Student: The target is SufC, an ATPase of Fe-S cluster assembly, with this sequence: MSKNLLTINDLKVEVADDNKEILKGINLKVNKGEIHVIMGPNGGGKSTLAYTLMGHPKYKITNGEIIFCDTKINDLKTHQRAKMGLFLSFQYPEEIEGVTVEEFLRTAKTAITDEQQKIIPFKRLINKKMEELSMNEEYASRYLNVGFSGGEKKKNEILQMSILNPKLSILDETDSGLDVDAIKIVAEGVNKIRNDENAFLIITHYNKLLEYIKPDFVHILLNGRIVKSGGIELADEIDEYGYEKIKNEFAGL

The starting design is an 87-residue minibinder: MTDAELRAELIAMAKAQLEMGKRLSKEDPDDLQLNFTTESIRHVLEDLENSPNANLRLLQLVLMRAGGYLTSTAIHQKRRREADENN

The predicted pose of the binder on its target:
Amino acid sequence: MSKNLLTINDLKVEVADDNKEILKGINLKVNKGEIHVIMGPNGGGKSTLAYTLMGHPKYKITNGEIIFCDTKINDLKTHQRAKMGLFLSFQYPEEIEGVTVEEFLRTAKTAITDEQQKIIPFKRLINKKMEELSMNEEYASRYLNVGFSGGEKKKNEILQMSILNPKLSILDETDSGLDVDAIKIVAEGVNKIRNDENAFLIITHYNKLLEYIKPDFVHILLNGRIVKSGGIELADEIDEYGYEKIKNEFAGL
Amino acid sequence: MTDAELRAELIAMAKAQLEMGKRLSKEDPDDLQLNFTTESIRHVLEDLENSPNANLRLLQLVLMRAGGYLTSTAIHQKRRREADENN
């Protein structure tokens, strides 16, 4: 029936403390099975969009609505959104002393699904997923991200998505555009996890990631508005000419 | 462990973490992830104290993630202060 997963209608967002408007009317529709990429210059609102979808308290929604899984989520807390199937990545993944990767993932899956995860079958599941990600299974018994390289922390975030099976994954990859290894890890992970039922919303500055992931839609976010949407050819245009051509096209708006 | 015992433990944890988040925020007041983490802890505490049907396992997960982040932030701030002292 409905393939729609996320609909954003005329979303306007301010910084709560000083009422500076950052998002000035965002419209976006993400269907199941789709990969959407948000591109744009720094300061255009990309991170604000991601944080607002996560429910960050610094950002106040002043107009519009966010519909996820046919439910308005504007007023839901972050953990309530996660329970509905929204996965959110951060630039600095958590390090948790005293909690192994296996213990963390088992607790998280139990909390999200309300289903007890039996130890032995869950260990088999983790080992299978870690093998698919070329992760040494030894890491399942180490504390989460403690002593891990940046690339290993990225693999752990992909592992979380593979185990938790979110409906929508929001990936903020603005810092990974210069690190080829991080780009490949994210791309390989997304390509392995994607299916007809889940979706991805990827935020990036650079076209480099798109050499490894074929997006269904590319959206250009400029001064708080999505000014143009298209396929990969739009990203190629940005790679060749930068944002100047699009800025000139929409300069009077 | 009973739900009542778990709830009490989570309340104590959330209160301690909230104080830590506030203290760390004094050094980095514009850190968006730190602000987000601290406010998430406040929301968890609010749910624990005011919602008898709160999903304790989900709230526990939030506090586990928050605790890890706060510890990492404290270590980072300490290393930064030591680097500044050594020039």

Where do the two meet?

Tutor: Every structure and outcome we discuss comes from a model, and none is measured. The binder uses its second and third helices. On helix 2, F36 rests against the target's H56, P57, T78 and F90, while the binder's E46 and D47 form salt bridges with target K77. On helix 3, L58 lies against the target's H79, K83 and A111. The binder's L61 and M64 cover target F104, and its R65 pairs with target E94.

Student: Could S72→G cost the binder some of its grip on the target?

Tutor: Yes, the predicted grip loosens. The binder's S72, on helix 3, only grazes target E95, and the glycine mutant cannot be placed on the target with confidence. So faint a contact hardly explains the loss. Glycine makes a backbone more flexible and may unsettle the helix here. The starting design remains the incumbent, our best so far.

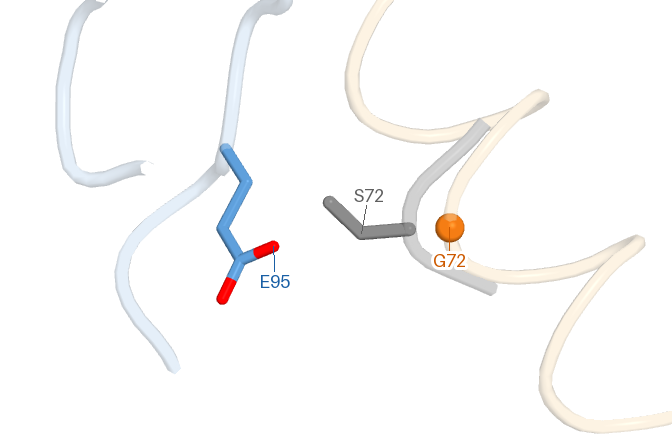
The binder's S72→G swap beside target E95, with the old side chain in gray, the new in orange and target residues in blue. Here and below, any dashes link polar atoms that lie close in one sampled model; the text goes by what most predictions agree on, which may be fewer bonds.

Student: Is binding gained or reduced with F36→N?

Tutor: Reduced, in the prediction. The binder's F36 spreads its ring across the target's H56, P57, T78 and F90, and with asparagine no reliable binding arrangement emerges. A small polar amide is probably a poor substitute against the nonpolar surfaces of a proline and a phenylalanine. The incumbent keeps F36.

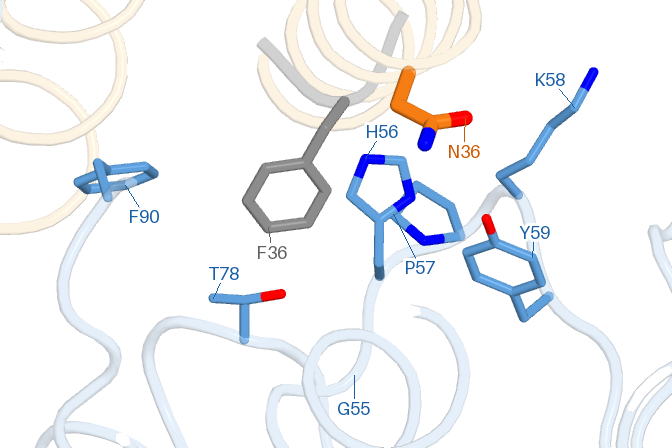
The binder's F36→N swap, with target residues including H56, P57, T78 and F90.

Student: With L58→Y/I75→K, would the binder hold onto the target more firmly?

Tutor: Yes, far more firmly, as modelled. Both swaps are on helix 3. Tyrosine keeps leucine's contacts with the target's H79, K83 and A111, reaches I112 as well, and hydrogen-bonds to the backbone of H79 and K83. The binder's I75 has no steady partner, whereas K75 lies along target E95 and forms a salt bridge with it.

Elsewhere, the binder's Q33 gains a hydrogen bond to the backbone of target Q91, and its S40 and H43 gain hydrogen bonds to target T78. Its M64 leaves target T107, and its R65 loses close packing with target E94. Each swap plausibly supplies a polar interaction that a hydrocarbon side chain cannot, but this mutant does not separate their shares. It becomes the incumbent, carrying both forward.

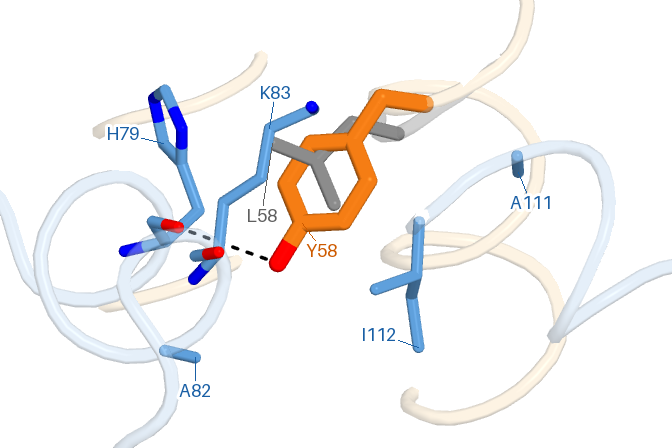
The binder's L58→Y swap among target H79, A82, K83, A111 and I112.

Student: Briefly: Y58→P and binding?

Tutor: It impairs predicted binding severely. The binder's Y58 links the target helix bearing H79 and K83 to the one bearing A111 and I112. With proline, the model finds no convincing fit. Proline lacks both the reach and the hydroxyl, and it may also distort helix 3. Y58 stays.

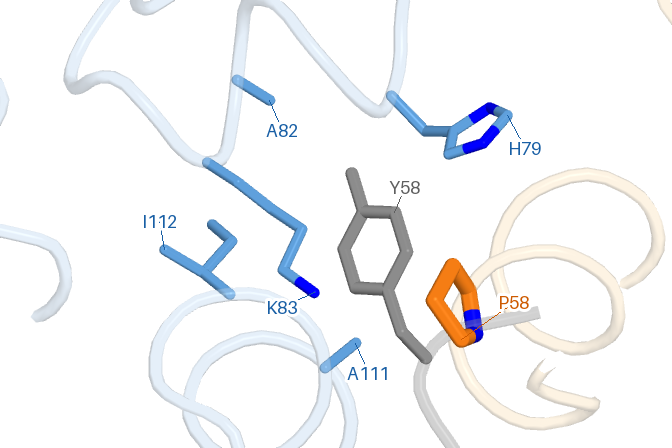
The binder's Y58→P swap with target H79, A82, K83, A111 and I112.

Student: Would the G68→N/Y69→K mutant be a stronger or a weaker candidate for binding?

Tutor: Much weaker, the prediction suggests. On the incumbent's helix 3, G68 makes a backbone-to-backbone hydrogen bond with target E95, and Y69 leans on the target's F90, P93 and E94. The mutant has no dependable placement. Asparagine might obstruct the close approach of the backbones, or lysine might sit badly against those target rings, but neither can be singled out. Both swaps are dropped.

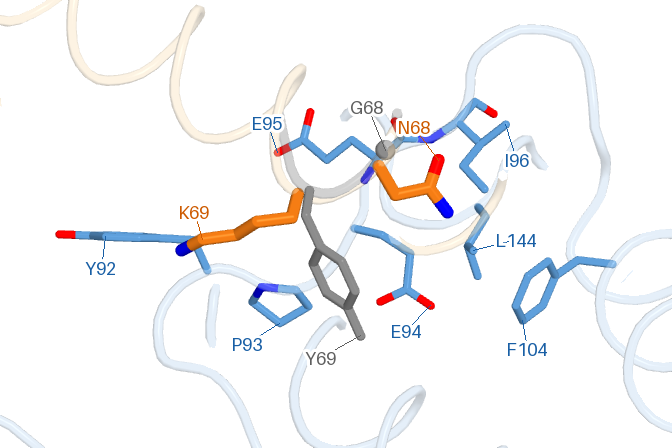
The binder's G68→N/Y69→K swaps, laid onto the earlier design's pose, near target residues including P93, E94, E95 and F104.

Student: Could E46→Y weaken the binder's hold?

Tutor: Yes, the computed hold loosens greatly. The binder's E46, on helix 2, pairs its negative charge with target K77, and the tyrosine mutant's position on the target is uncertain. A neutral ring cannot make that salt bridge, which is the likely cause, though added bulk could matter too. The incumbent stands.

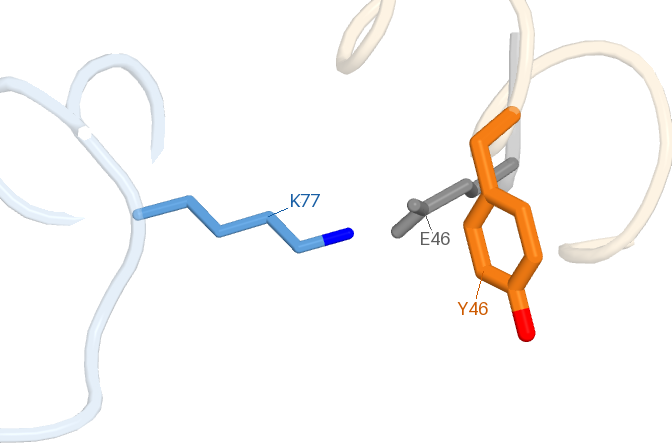
The binder's E46→Y swap next to target K77.

Student: Is binding gained or reduced with Y58→K?

Tutor: Sharply reduced, according to the model. No trustworthy complex replaces the one in which tyrosine meets the target's H79, K83, A111 and I112. Lysine is long, but it offers no flat ring, and its positive charge may be unwelcome beside target K83. Tyrosine is retained.

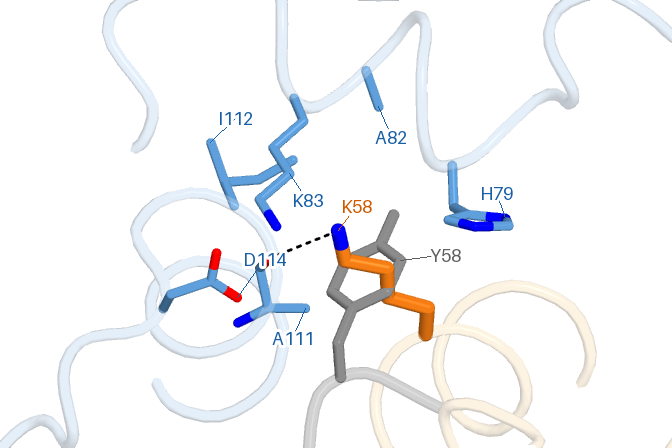
The binder's Y58→K swap amid target H79, A82, K83, A111, I112 and D114.

Student: Would E39→H make the binder hold on more firmly?

Tutor: Yes, it is expected to hold more firmly. At this helix 2 position, glutamate and histidine both rest on target P57. Farther away, the binder's S72 gains a hydrogen bond to the backbone of target Y92 and settles against target E95. A histidine ring may suit the proline's surface better than a carboxylate does, although the local contacts do not show why it helps. H39 joins the incumbent.

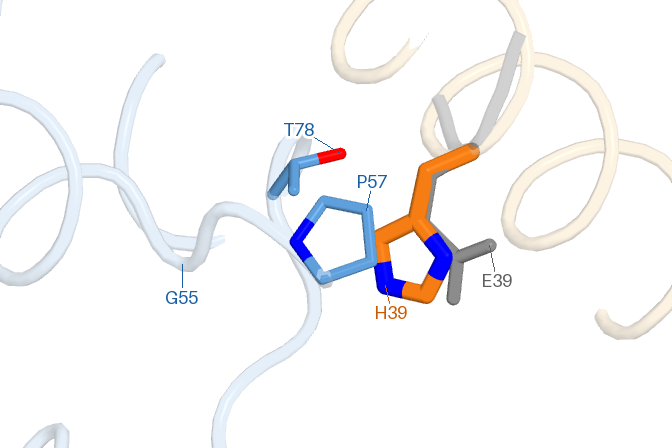
The binder's E39→H swap near target G55, P57 and T78.

Student: In short, what does L32→Q/Y58→N do to binding?

Tutor: It impairs it greatly, in the prediction. The incumbent's L32, on helix 2, touches target Y51 and hydrogen-bonds through its own backbone to target H56, while its Y58 spans the target's H79, K83, A111 and I112. The mutant cannot be positioned reliably. Both swaps trade nonpolar surface for an amide, and asparagine is probably too short to do tyrosine's job. Either or both could be responsible, and neither is kept.

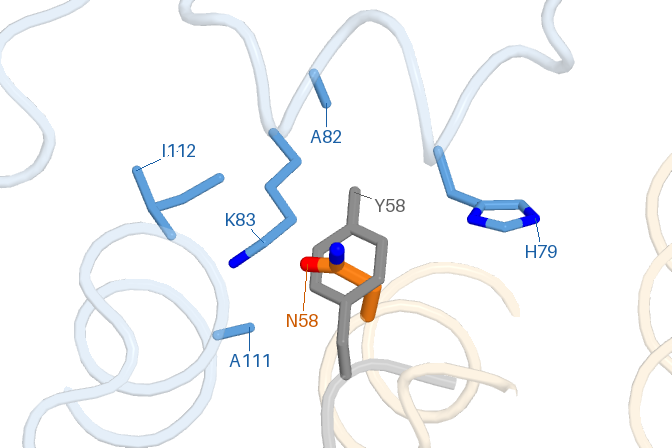
The binder's Y58→N swap with target H79, A82, K83, A111 and I112.

Student: Is E46→L/R65→M a stronger or a weaker candidate?

Tutor: Far weaker, as computed. The binder's E46 pairs with target K77. Its R65, on helix 3, pairs with target E94, lies against target F104 and hydrogen-bonds to target Q160. The mutant yields no clear binding mode. Methionine could conceivably still cover the aromatic ring, but neither replacement can form a salt bridge. Lost charge pairing is a reasonable inference, with the blame undivided. The incumbent is unchanged.

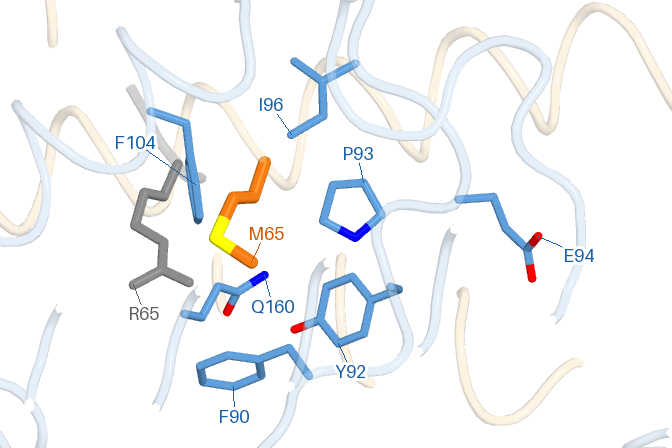
The binder's R65→M swap, with target residues including E94, F104 and Q160.

Student: Could D47→E cost the binder some grip?

Tutor: Yes, a great deal of its predicted grip. The binder's D47, on helix 2, forms a salt bridge with target K77 and a hydrogen bond with target H79. With glutamate, the model cannot settle on a fit. The charge is the same, so geometry is the likely issue: an extra methylene may carry the carboxylate past the spot where it serves both partners. D47 stays.

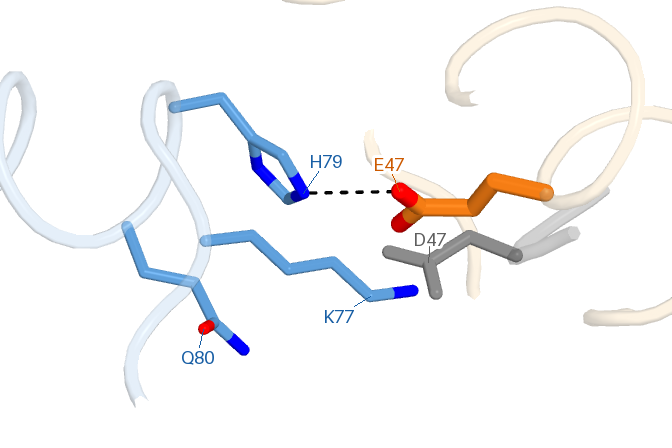
The binder's D47→E swap beside target K77, H79 and Q80.

Student: Does Y58→E gain or lose binding?

Tutor: It loses heavily, in the model. Tyrosine's packing and its hydrogen bonds to the backbone of target H79 and K83 give way to an uncertain complex. One might expect glutamate to pair with target K83, but a carboxylate cannot donate a hydrogen bond and probably suits the target's nonpolar A111 and I112 poorly. The incumbent keeps Y58.

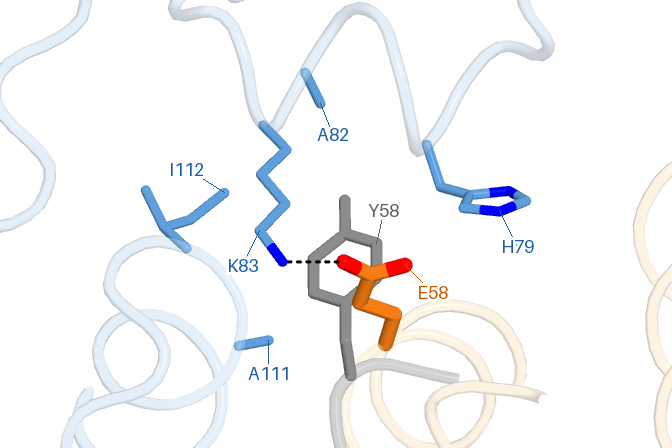
The binder's Y58→E swap among target H79, A82, K83, A111 and I112.

Student: With Y69→A, would the binder hold on more firmly?

Tutor: No, about as firmly as before, by the prediction. The binder's Y69 covers the target's F90, P93 and E94, whereas alanine only brushes E94. The binder's S72 also loses its hydrogen bond to target Y92 and its packing against target E95. The ring seems dispensable despite its contacts, so its removal alone is unlikely to explain G68→N/Y69→K. With no clear gain, the incumbent stands.

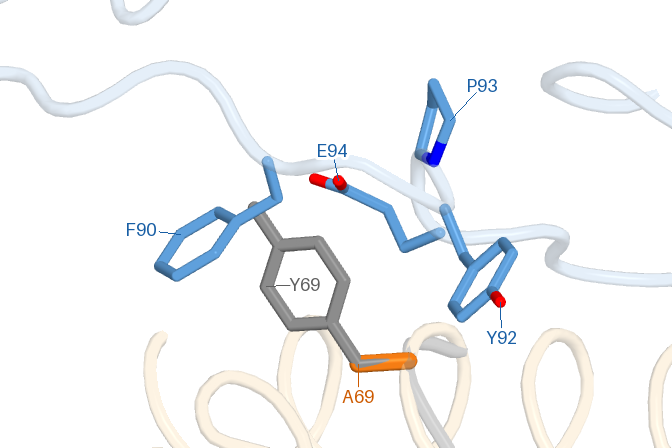
The binder's Y69→A swap near target F90, Y92, P93 and E94.

Student: Briefly: H43→E and binding?

Tutor: It improves predicted binding. On helix 2, both residues lie against the target's K77 and T78 and hydrogen-bond to the side chain and backbone of T78, so the contacts alone do not explain the gain. A negative charge near target K77 may add attraction, though no salt bridge appears for E43. This mutant becomes the incumbent.

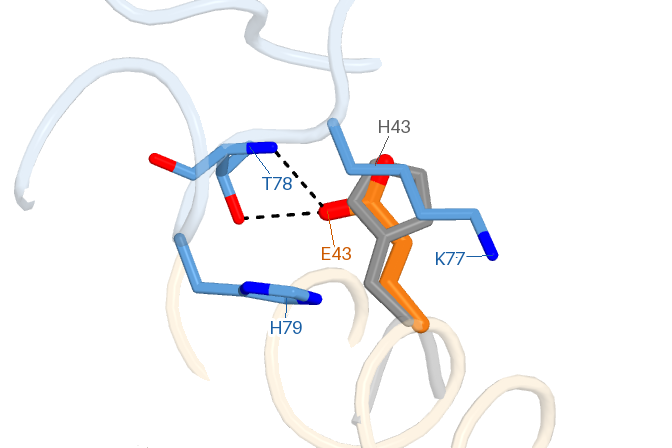
The binder's H43→E swap beside target K77, T78 and H79.

Student: Would R57→P make a stronger or a weaker candidate?

Tutor: Neither; it seems equivalent in the model. The binder's R57 rests on target A111, which proline only skims, so that contact appears to matter little. The position is near the start of helix 3, where proline is often tolerated. The incumbent retains R57.

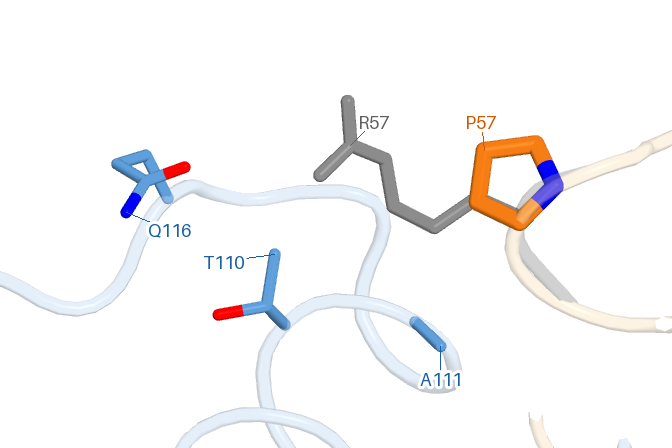
The binder's R57→P swap near target T110, A111 and Q116.

Student: Could F36→Y/G68→Y cost the binder some of its grip?

Tutor: Yes, the modelled grip loosens greatly. The binder's Y36 keeps most of phenylalanine's partners, losing target Y51 but adding a hydrogen bond to the backbone of target M54. Its Y68 reaches the target's I96, V99 and F104, but glycine's backbone bond to target E95 is gone.

Elsewhere, the binder's Q33 loses its contacts with target Y92 while gaining packing against target Q91. Its K75 gains a salt bridge with target E97, and its R65 loses the one with target E94. A bulky residue at 68 may shift helix 3, so that new contacts displace more valuable ones, but a cost from Y36 cannot be excluded. Neither swap is kept.

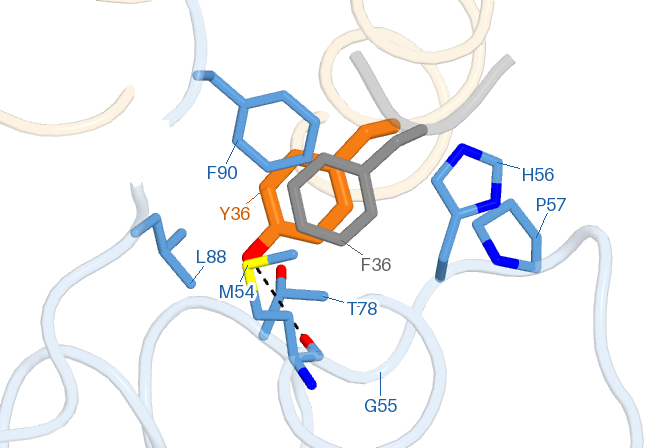
The binder's F36→Y swap, with target residues including M54, H56, T78 and F90.

Student: Which design is best overall?

Tutor: The one carrying E39→H/H43→E/L58→Y/I75→K. It is predicted to bind far better than the start, with a confidently modelled interface. Its sequence is: MTDAELRAELIAMAKAQLEMGKRLSKEDPDDLQLNFTTHSIREVLEDLENSPNANLRYLQLVLMRAGGYLTSTAKHQKRRREADENN

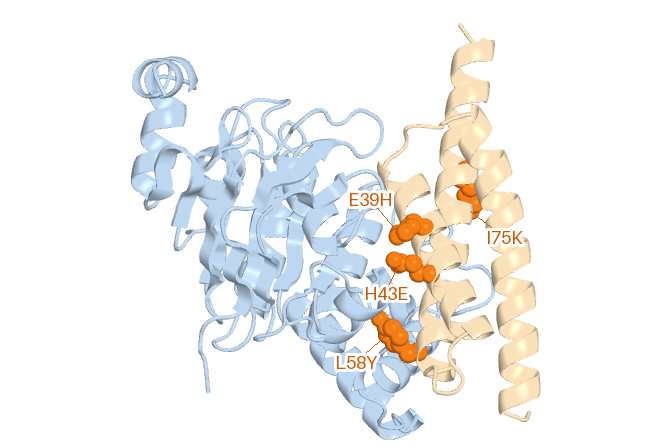
The whole final complex, with the target in pale blue, the binder in pale orange and side chains that differ from the start as orange spheres.

Student: So what does this target want from a binder?

Tutor: On the binder's helix 2, the predictions favor phenylalanine at 36 against target F90 and its neighbors, and histidine over glutamate at 39 beside target P57. They also favor an acidic cluster of E43, E46 and D47 facing the target's K77, T78 and H79, with the shorter aspartate preferred at 47.

On helix 3, they favor tyrosine at 58, combining a ring for packing with hydrogen bonds to the target backbone. They also support positive charges at 65 and 75, opposite target E94 and E95, and glycine at 68, although the evidence for these comes from paired swaps. The binder's position 57 tolerates proline, and 69 tolerates alanine.

The predictions argue against proline or the charged lysine and glutamate at binder position 58, asparagine at 36, removing the acid at 46, lengthening it at 47, and glycine at 72. They appear to reward matching charge and precise reach more than simply adding contacts.